Designing a nanobody against a RelE/ParE family toxin

The target was a type II toxin-antitoxin system RelE/ParE family toxin from Longimicrobium sp.

Target sequence: MNDDVQVVPTEWFVRDVRRLSANLRARVDRRIRELGKKGWVASARSRDVAELDDGIWELRVLGQGTAFRVLFFLDPRYPGRRVVLMACVAKASMKKAHVMTSEIERAKARRAQWLPQEMTR

Starting nanobody (residues numbered sequentially along each chain): QVQLVESGGGLVQAGGSLRLSCAVSGRTFSDYNMGWFRQAPGKEREFVAGISSNGRLTYVADSAKGRFTISRDNAKNSVYLQMDSLKPEDTALYYCAAFSVILIVFEAYEDEVSYWGQGTQVTVSS

This is the structural model for those sequences.
């Protein structure tokens, strides 16, 4: 078994990324490709990702003067082998504690919606 | 453990249409994002189109946007590329590919492909 990680975007994540400039989209895409190539074990040891709460993780992406966070979870059907991308949010919008908590709770709600739909398809 | 077999290539006049099919063996088809690459003689292999594992997200390269449509049927373990308004520059060997990262922003790269098909030739006469 390889350490390869499949990366699956959601429609919510795609909507977020499409609102970014082309340069920022390329930076987000590059970081996601790095996650997929590096594999989960190596990524989890790095400073590139951090678990936020209850299996919601962030992937850190730096732009020109702007930082982004890609919120994701690990698909429980494929432990350590599939990352599901739920959102891409600007760090500046998350400076307030209640905004950070709201984004985490939204990601949990999206996970709860997404998993049953994938299991029935 | 995944095998990909393309079909549907052939000779067609400019302005015509072809539909490529990719039959995918293995019980993990629904786990993979799928796509098509092509390689013209003397050129690098280039990304043409991709589709997410659940079929809801697609991306088509600028050179084919508006002319090519990618789709999948997970019940039939198949991926399709409908090619309309074909041009001589579309002449290439077309490869089906299974890969781990959906490209929602930019094209796929070859090193992200986990499985390749053997290719099917498309020739567009002027």

All structures and binding outcomes described here were predicted by computation, and none was measured in an experiment.

Step 1. The change I104T, in the binder's CDR3, was expected to leave affinity about the same. Threonine is smaller and more polar than isoleucine, but neither design could be placed reliably on the target, so there were no contacts to compare. The starting design remained the running best.

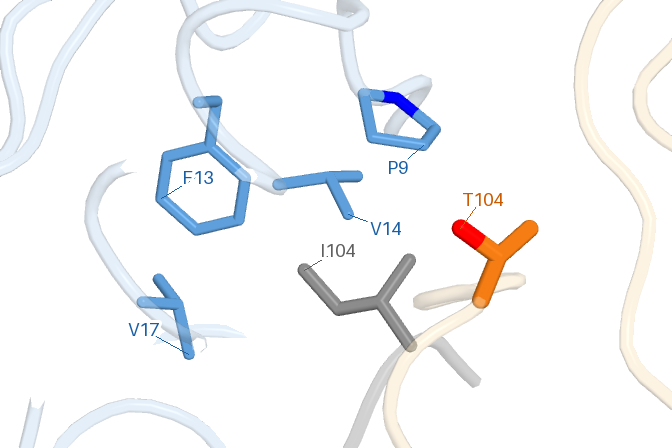
Close-up of I104T with target residues P9, F13, V14 and V17, showing the old side chain in gray, the new one in orange and the target in blue. Throughout, dashed lines are the polar contacts of just the one model drawn; the discussion ignores those that don't recur across predictions.

Step 2. I102F, also in CDR3, was expected to enhance affinity. A binding position could now be made out, with the new phenylalanine grazing V7 and P9 on a strand of the target. An aromatic ring may suit these nonpolar residues, although such light contact hardly explained the gain. I102F was carried forward into the running best.

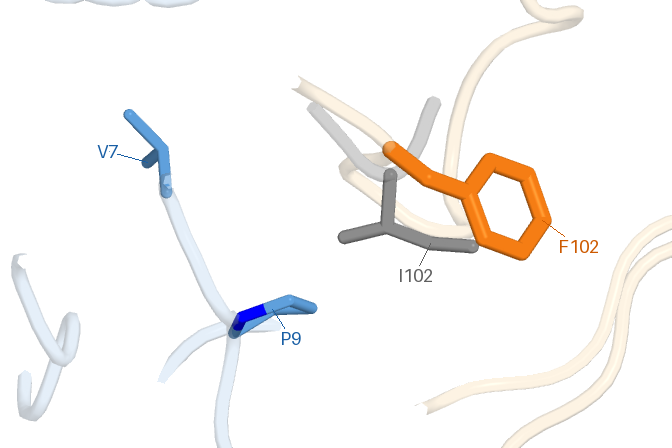
Close-up of I102F with target residues V7 and P9.

Step 3. In CDR2, L57F was expected to reduce affinity. The leucine had rested against target E11, at the start of a helix, and with phenylalanine the placement of the binder became uncertain. The larger, more rigid ring may have fitted poorly there. Leucine was kept.

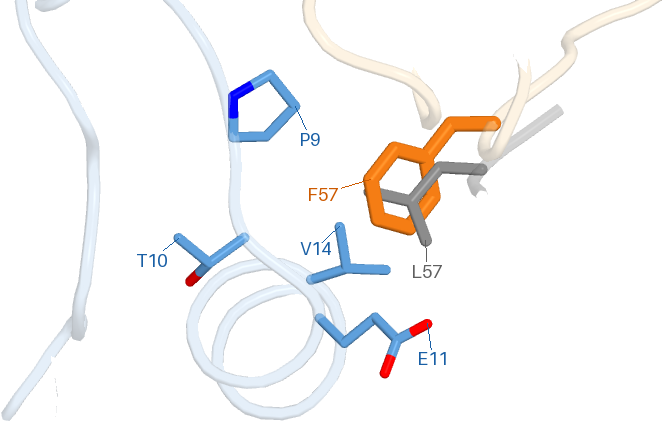
Close-up of L57F with target residues P9, T10, E11 and V14.

Step 4. Together, F99L and F102Y in CDR3 lowered the expected affinity. Binder F99 had brushed target Q6, and binder F102 had brushed target V7 and P9, but the variant had no dependable binding position. Either the loss of a ring at 99 or a hydroxyl near nonpolar surface at 102 could have been responsible. Both changes were dropped.

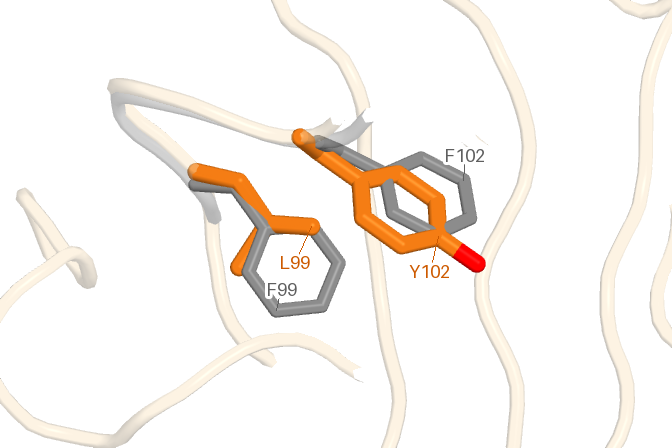
Close-up of F102Y and F99L, with no target residue near enough to be drawn.

Step 5. The CDR3 pair Y109R and S114A made little difference to expected affinity. Like the tyrosine, the arginine lay against target R33. It formed a salt bridge with target D29, but also brought its positive charge close to that of R33, so attraction and repulsion may have cancelled. At binder position 114, alanine lost serine's faint contact with target D4. Neither change was kept.

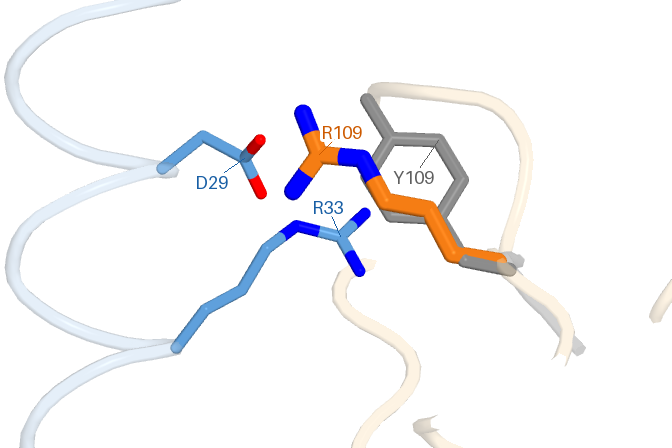
Close-up of Y109R with target residues D29 and R33.

Step 6. With S100N in CDR3, expected affinity was essentially unchanged. Both residues made a backbone-to-backbone hydrogen bond with target V7, which needs no particular side chain, and asparagine also leaned on target Q6. Elsewhere, binder R56 gained a hydrogen bond to target Q117, while binder V105 lost contact with target V14. The running best kept its serine.

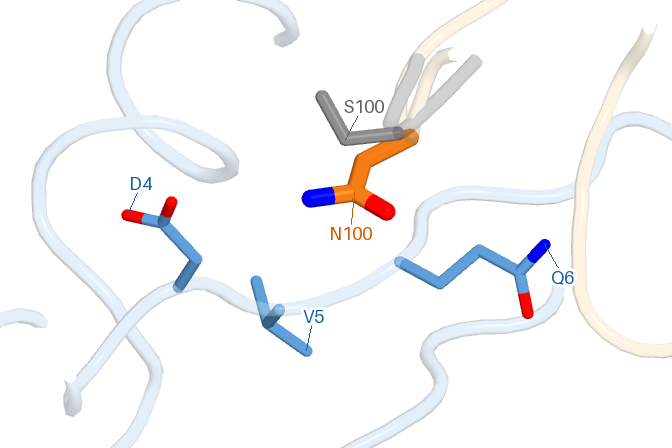
Close-up of S100N with target residues D4, V5 and Q6.

Step 7. Combining S53D and L57K in CDR2 with E112T and S114I in CDR3 was expected to reduce affinity greatly. Binder S53 had made a backbone hydrogen bond to target R121, and the other three had touched target E11, R33 and, faintly, D4, respectively. The variant could not be positioned reliably. Removing the salt bridge between binder E112 and target R33 was a plausible cost, as was adding charges to CDR2, but the effects could not be separated. All four were discarded.

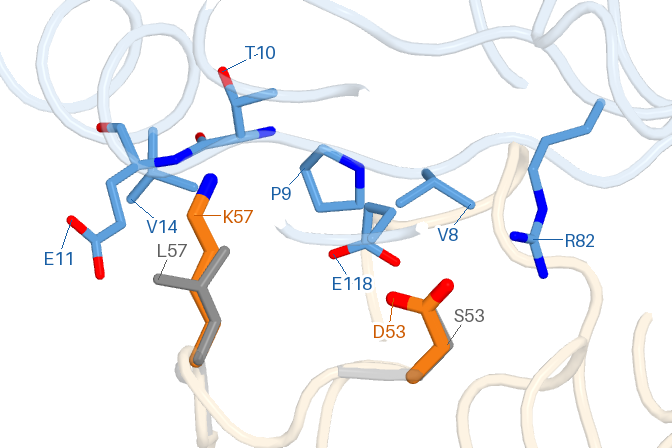
Close-up of L57K and S53D, with the variant laid onto the earlier design's pose, and target residues V8, P9, T10, E11, V14, R82 and E118.

Step 8. Y32S, in CDR1, was expected to have little effect on affinity. Tyrosine had lain against target Q6, which the short serine scarcely reached, and binder V105 lost its contact with target V14. The ring apparently contributed little. The running best stayed as it was.

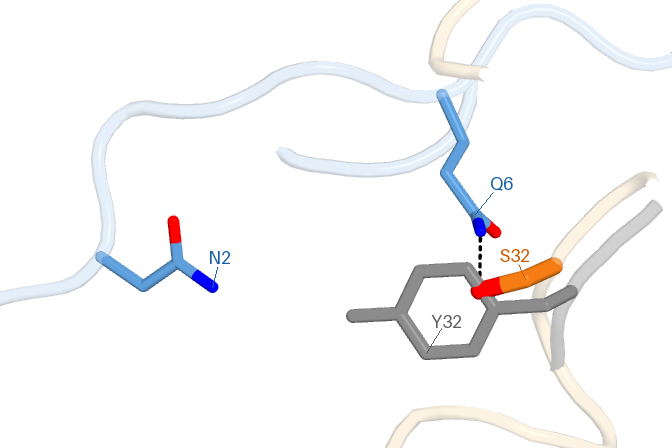
Close-up of Y32S with target residues N2 and Q6.

Step 9. The CDR1 changes F29S and Y32Q were expected to enhance affinity. Binder position 29 had no lasting target contact before or after, and glutamine only skimmed target Q6 and R82, where tyrosine had rested on Q6. The neighboring binder N33 gained a hydrogen bond to the backbone of target V7, although binder R27 came near the like charge of target R81 and binder V105 left target V14. The loop may have settled better along the target strand, but neither change could be credited alone. Both joined the running best.

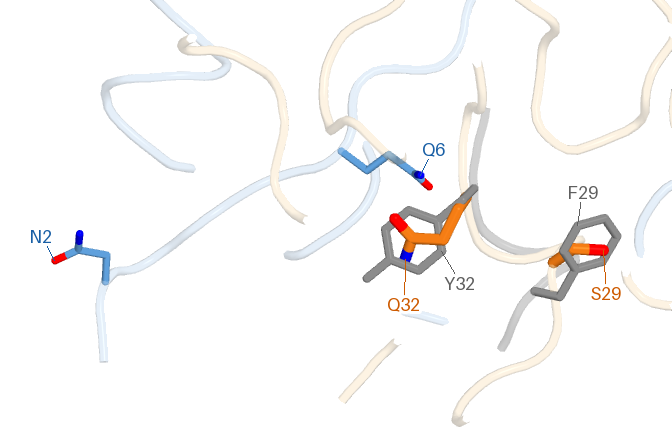
Close-up of Y32Q and F29S with target residues N2 and Q6.

Step 10. A large reduction in affinity was expected from F102S in CDR3. Phenylalanine had touched target V7 and P9 only lightly, yet with serine the binder had no well-defined placement. Taken with step 2, this suggested that the ring mattered more than its contacts implied, perhaps by supporting the shape of the loop. F102 stayed.

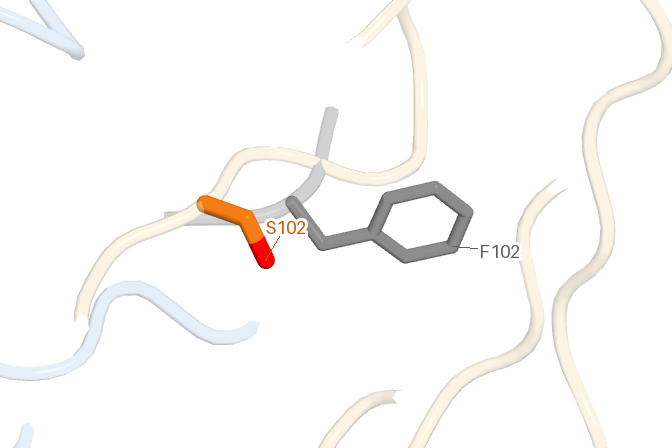
Close-up of F102S, with no target residue near enough to be drawn.

Step 11. L57F, applied to the current running best, was expected to reduce affinity. The CDR2 leucine now nestled against target P9, T10, E11 and V14, where the strand turns into a helix. Phenylalanine again left the binding position uncertain, consistent with a site better shaped for leucine. The change was dropped.

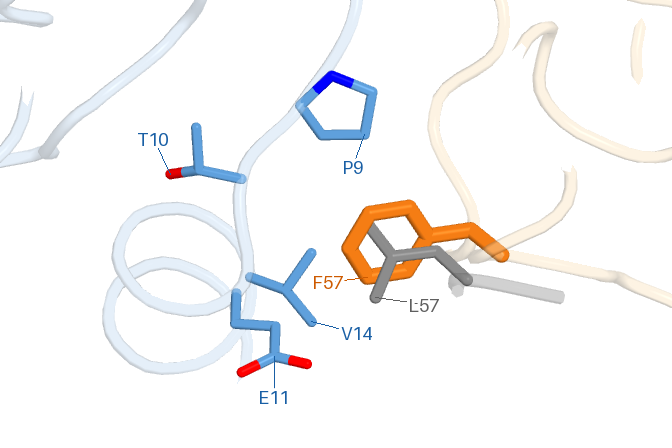
Close-up of L57F with target residues P9, T10, E11 and V14.

Step 12. S53P in CDR2, with S100N, L103N and I104A in CDR3, was expected to enhance affinity greatly. Proline sat against target V8, which serine had only grazed, and binder N100 preserved the backbone hydrogen bond with target V7. Leucine 103 had lain against target D29 and I32, whereas asparagine gave the acidic D29 a hydrogen-bonding partner. At binder position 104, isoleucine's contact with target V14 gave way to alanine's with target P9. Binder S52 and F102 also closed onto P9, and binder R56 gained a salt bridge with target E11. Smaller CDR3 side chains may have allowed a closer fit. Only S100N had been tried alone, with little effect in an earlier design, so the gain belonged to the set. All four entered the running best.

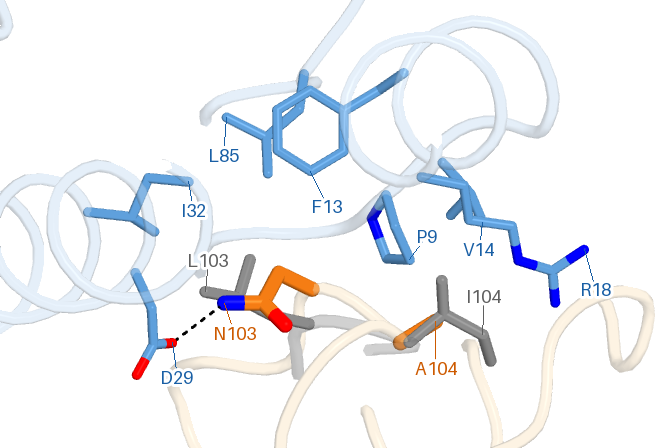
Close-up of L103N and I104A with target residues P9, F13, V14, R18, D29, I32 and L85.

Step 13. Expected affinity fell sharply with S52Y and L57F in CDR2. Serine had touched target P9, while tyrosine reached target V8, P9 and E118 and hydrogen-bonded to E118. Phenylalanine kept the same neighbors as leucine. However, binder F102 and A104 both lost contact with P9, suggesting that the added bulk in CDR2 displaced CDR3. Neither change was retained.

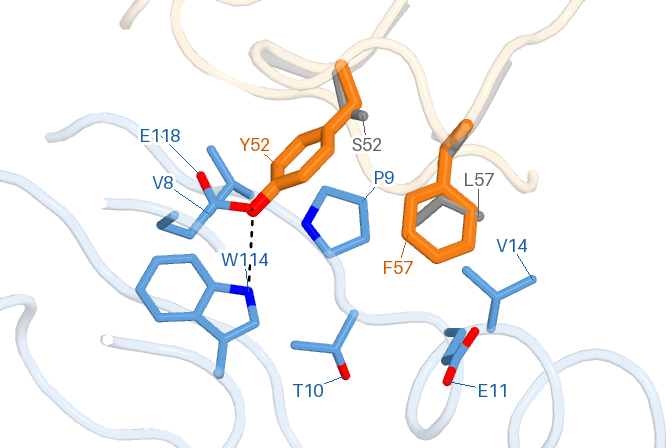
Close-up of L57F and S52Y with target residues V8, P9, T10, E11, V14, W114 and E118.

Step 14. L57F alone, on the same running best, was expected to reduce affinity greatly. The ring kept leucine's contacts with target P9, T10 and E11 but not V14, and the salt bridge from binder R56 to E11 disappeared. A poor fit at 57 may thus have disturbed its neighbor. This change sufficed for a loss like that in step 13, leaving the effect of S52Y unknown. Leucine remained.

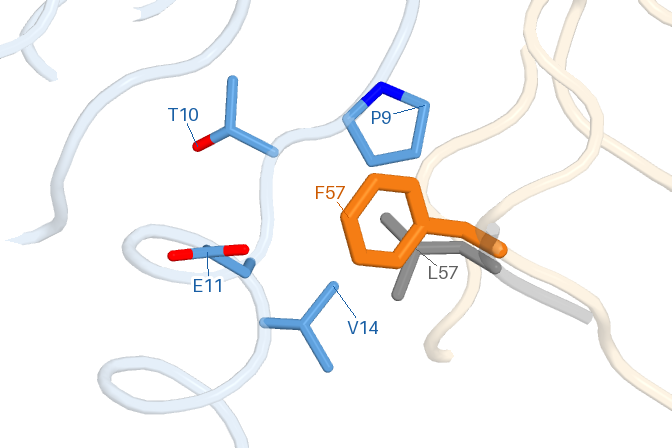
Close-up of L57F with target residues P9, T10, E11 and V14.

Step 15. For N54P with L57F, both in CDR2, the expectation was reduced affinity. Asparagine had hydrogen-bonded to target E118 and lain against E118 and R121, while proline, which cannot donate a hydrogen bond, touched target W114 instead. Phenylalanine retained only target P9 and V14, and binder R56 lost its links to target E11 and Q117. The reduction was milder than with L57F alone, which these contacts did not explain. The pair was discarded.

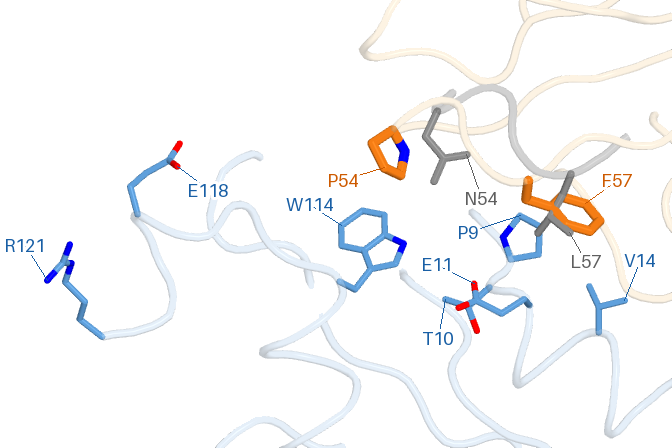
Close-up of L57F and N54P with target residues P9, T10, E11, V14, W114, E118 and R121.

Step 16. R56I in CDR2, with F102W, A104D and F106I in CDR3, was expected to reduce affinity substantially. Binder R56 had bonded to target E11 and Q117. Binder F102 and A104 had covered target P9, with F102 also making a backbone hydrogen bond to target V7, and binder F106 had lain along target R25, A26 and D29. No trustworthy placement survived. A lost salt bridge, altered ring sizes or a charge beside P9 could each have contributed. None of the changes was kept.

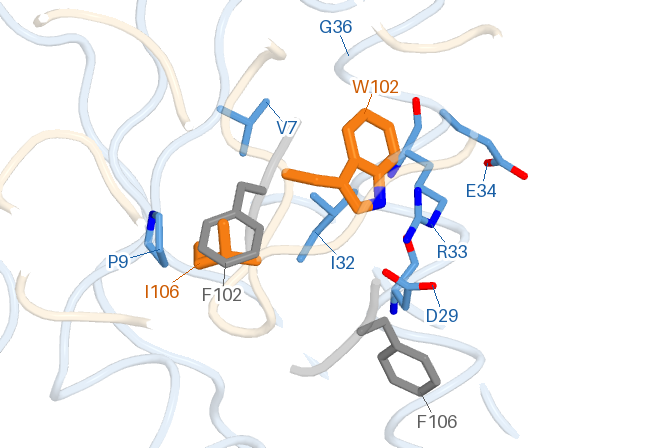
Close-up of F102W and F106I, with the variant laid onto the earlier design's pose, and target residues V7, P9, D29, I32, R33, E34 and G36.

Step 17. Y109P in CDR3 left expected affinity roughly where it was. Proline touched target R33, as tyrosine had. Binder V101, N103 and E112 gained contacts with target R33, F13 and K37, respectively, while binder D111 lost its salt bridge with K37. As in step 5, the tyrosine ring seemed dispensable. The running best did not change.

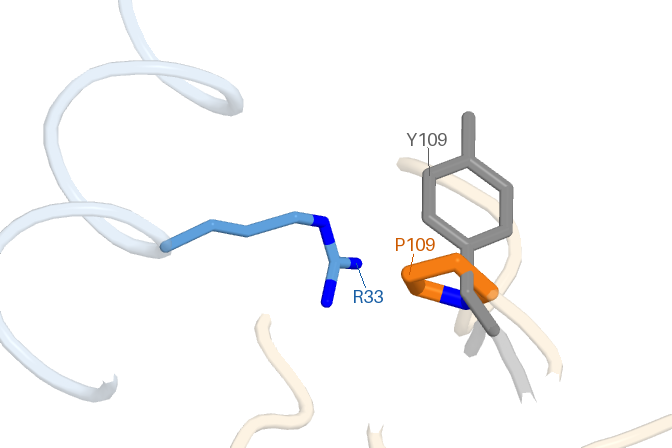
Close-up of Y109P with target residue R33.

The best design overall came from step 12 and carried F29S, Y32Q, S53P, S100N, I102F, L103N and I104A. It was expected to have much higher affinity than the start, and its interface was predicted with moderate confidence.

Final nanobody: QVQLVESGGGLVQAGGSLRLSCAVSGRTSSDQNMGWFRQAPGKEREFVAGISPNGRLTYVADSAKGRFTISRDNAKNSVYLQMDSLKPEDTALYYCAAFNVFNAVFEAYEDEVSYWGQGTQVTVSS

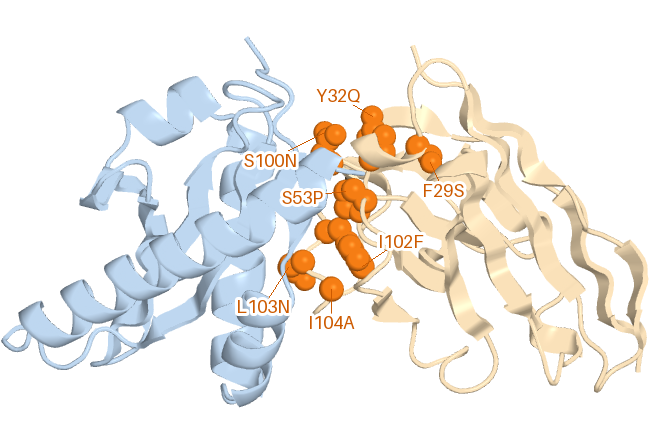
The whole final complex, with the target in pale blue, the binder in pale orange and the side chains that differ from the start as orange spheres.

The predictions favored a binder that fitted closely along the target strand from Q6 to P9. Binder N33, N100 and F102 hydrogen-bonded to the backbone of target V7, binder P53 covered target V8, and binder S52, L57, F102 and A104 surrounded target P9. The clearest preferences were for phenylalanine at 102, over isoleucine or serine, and leucine at 57, over phenylalanine. Glutamine at 32 with serine at 29, and proline at 53 with asparagines at 100 and 103 and alanine at 104, were favored only as groups.

On the target's helices, the modelled interface paired complementary side chains: binder R56 with target E11 and Q117, binder N54 with target E118, binder N103 with target D29, and binder D111 and E112 with target K37 and R33, respectively. Binder V105 and F106 supplied nonpolar contact. These roles were not tested singly, while binder position 109 tolerated quite different side chains.

The predictions argued most clearly against phenylalanine at binder position 57 and serine at 102, and less directly against crowding target P9 or removing the charges at binder positions 56 and 112.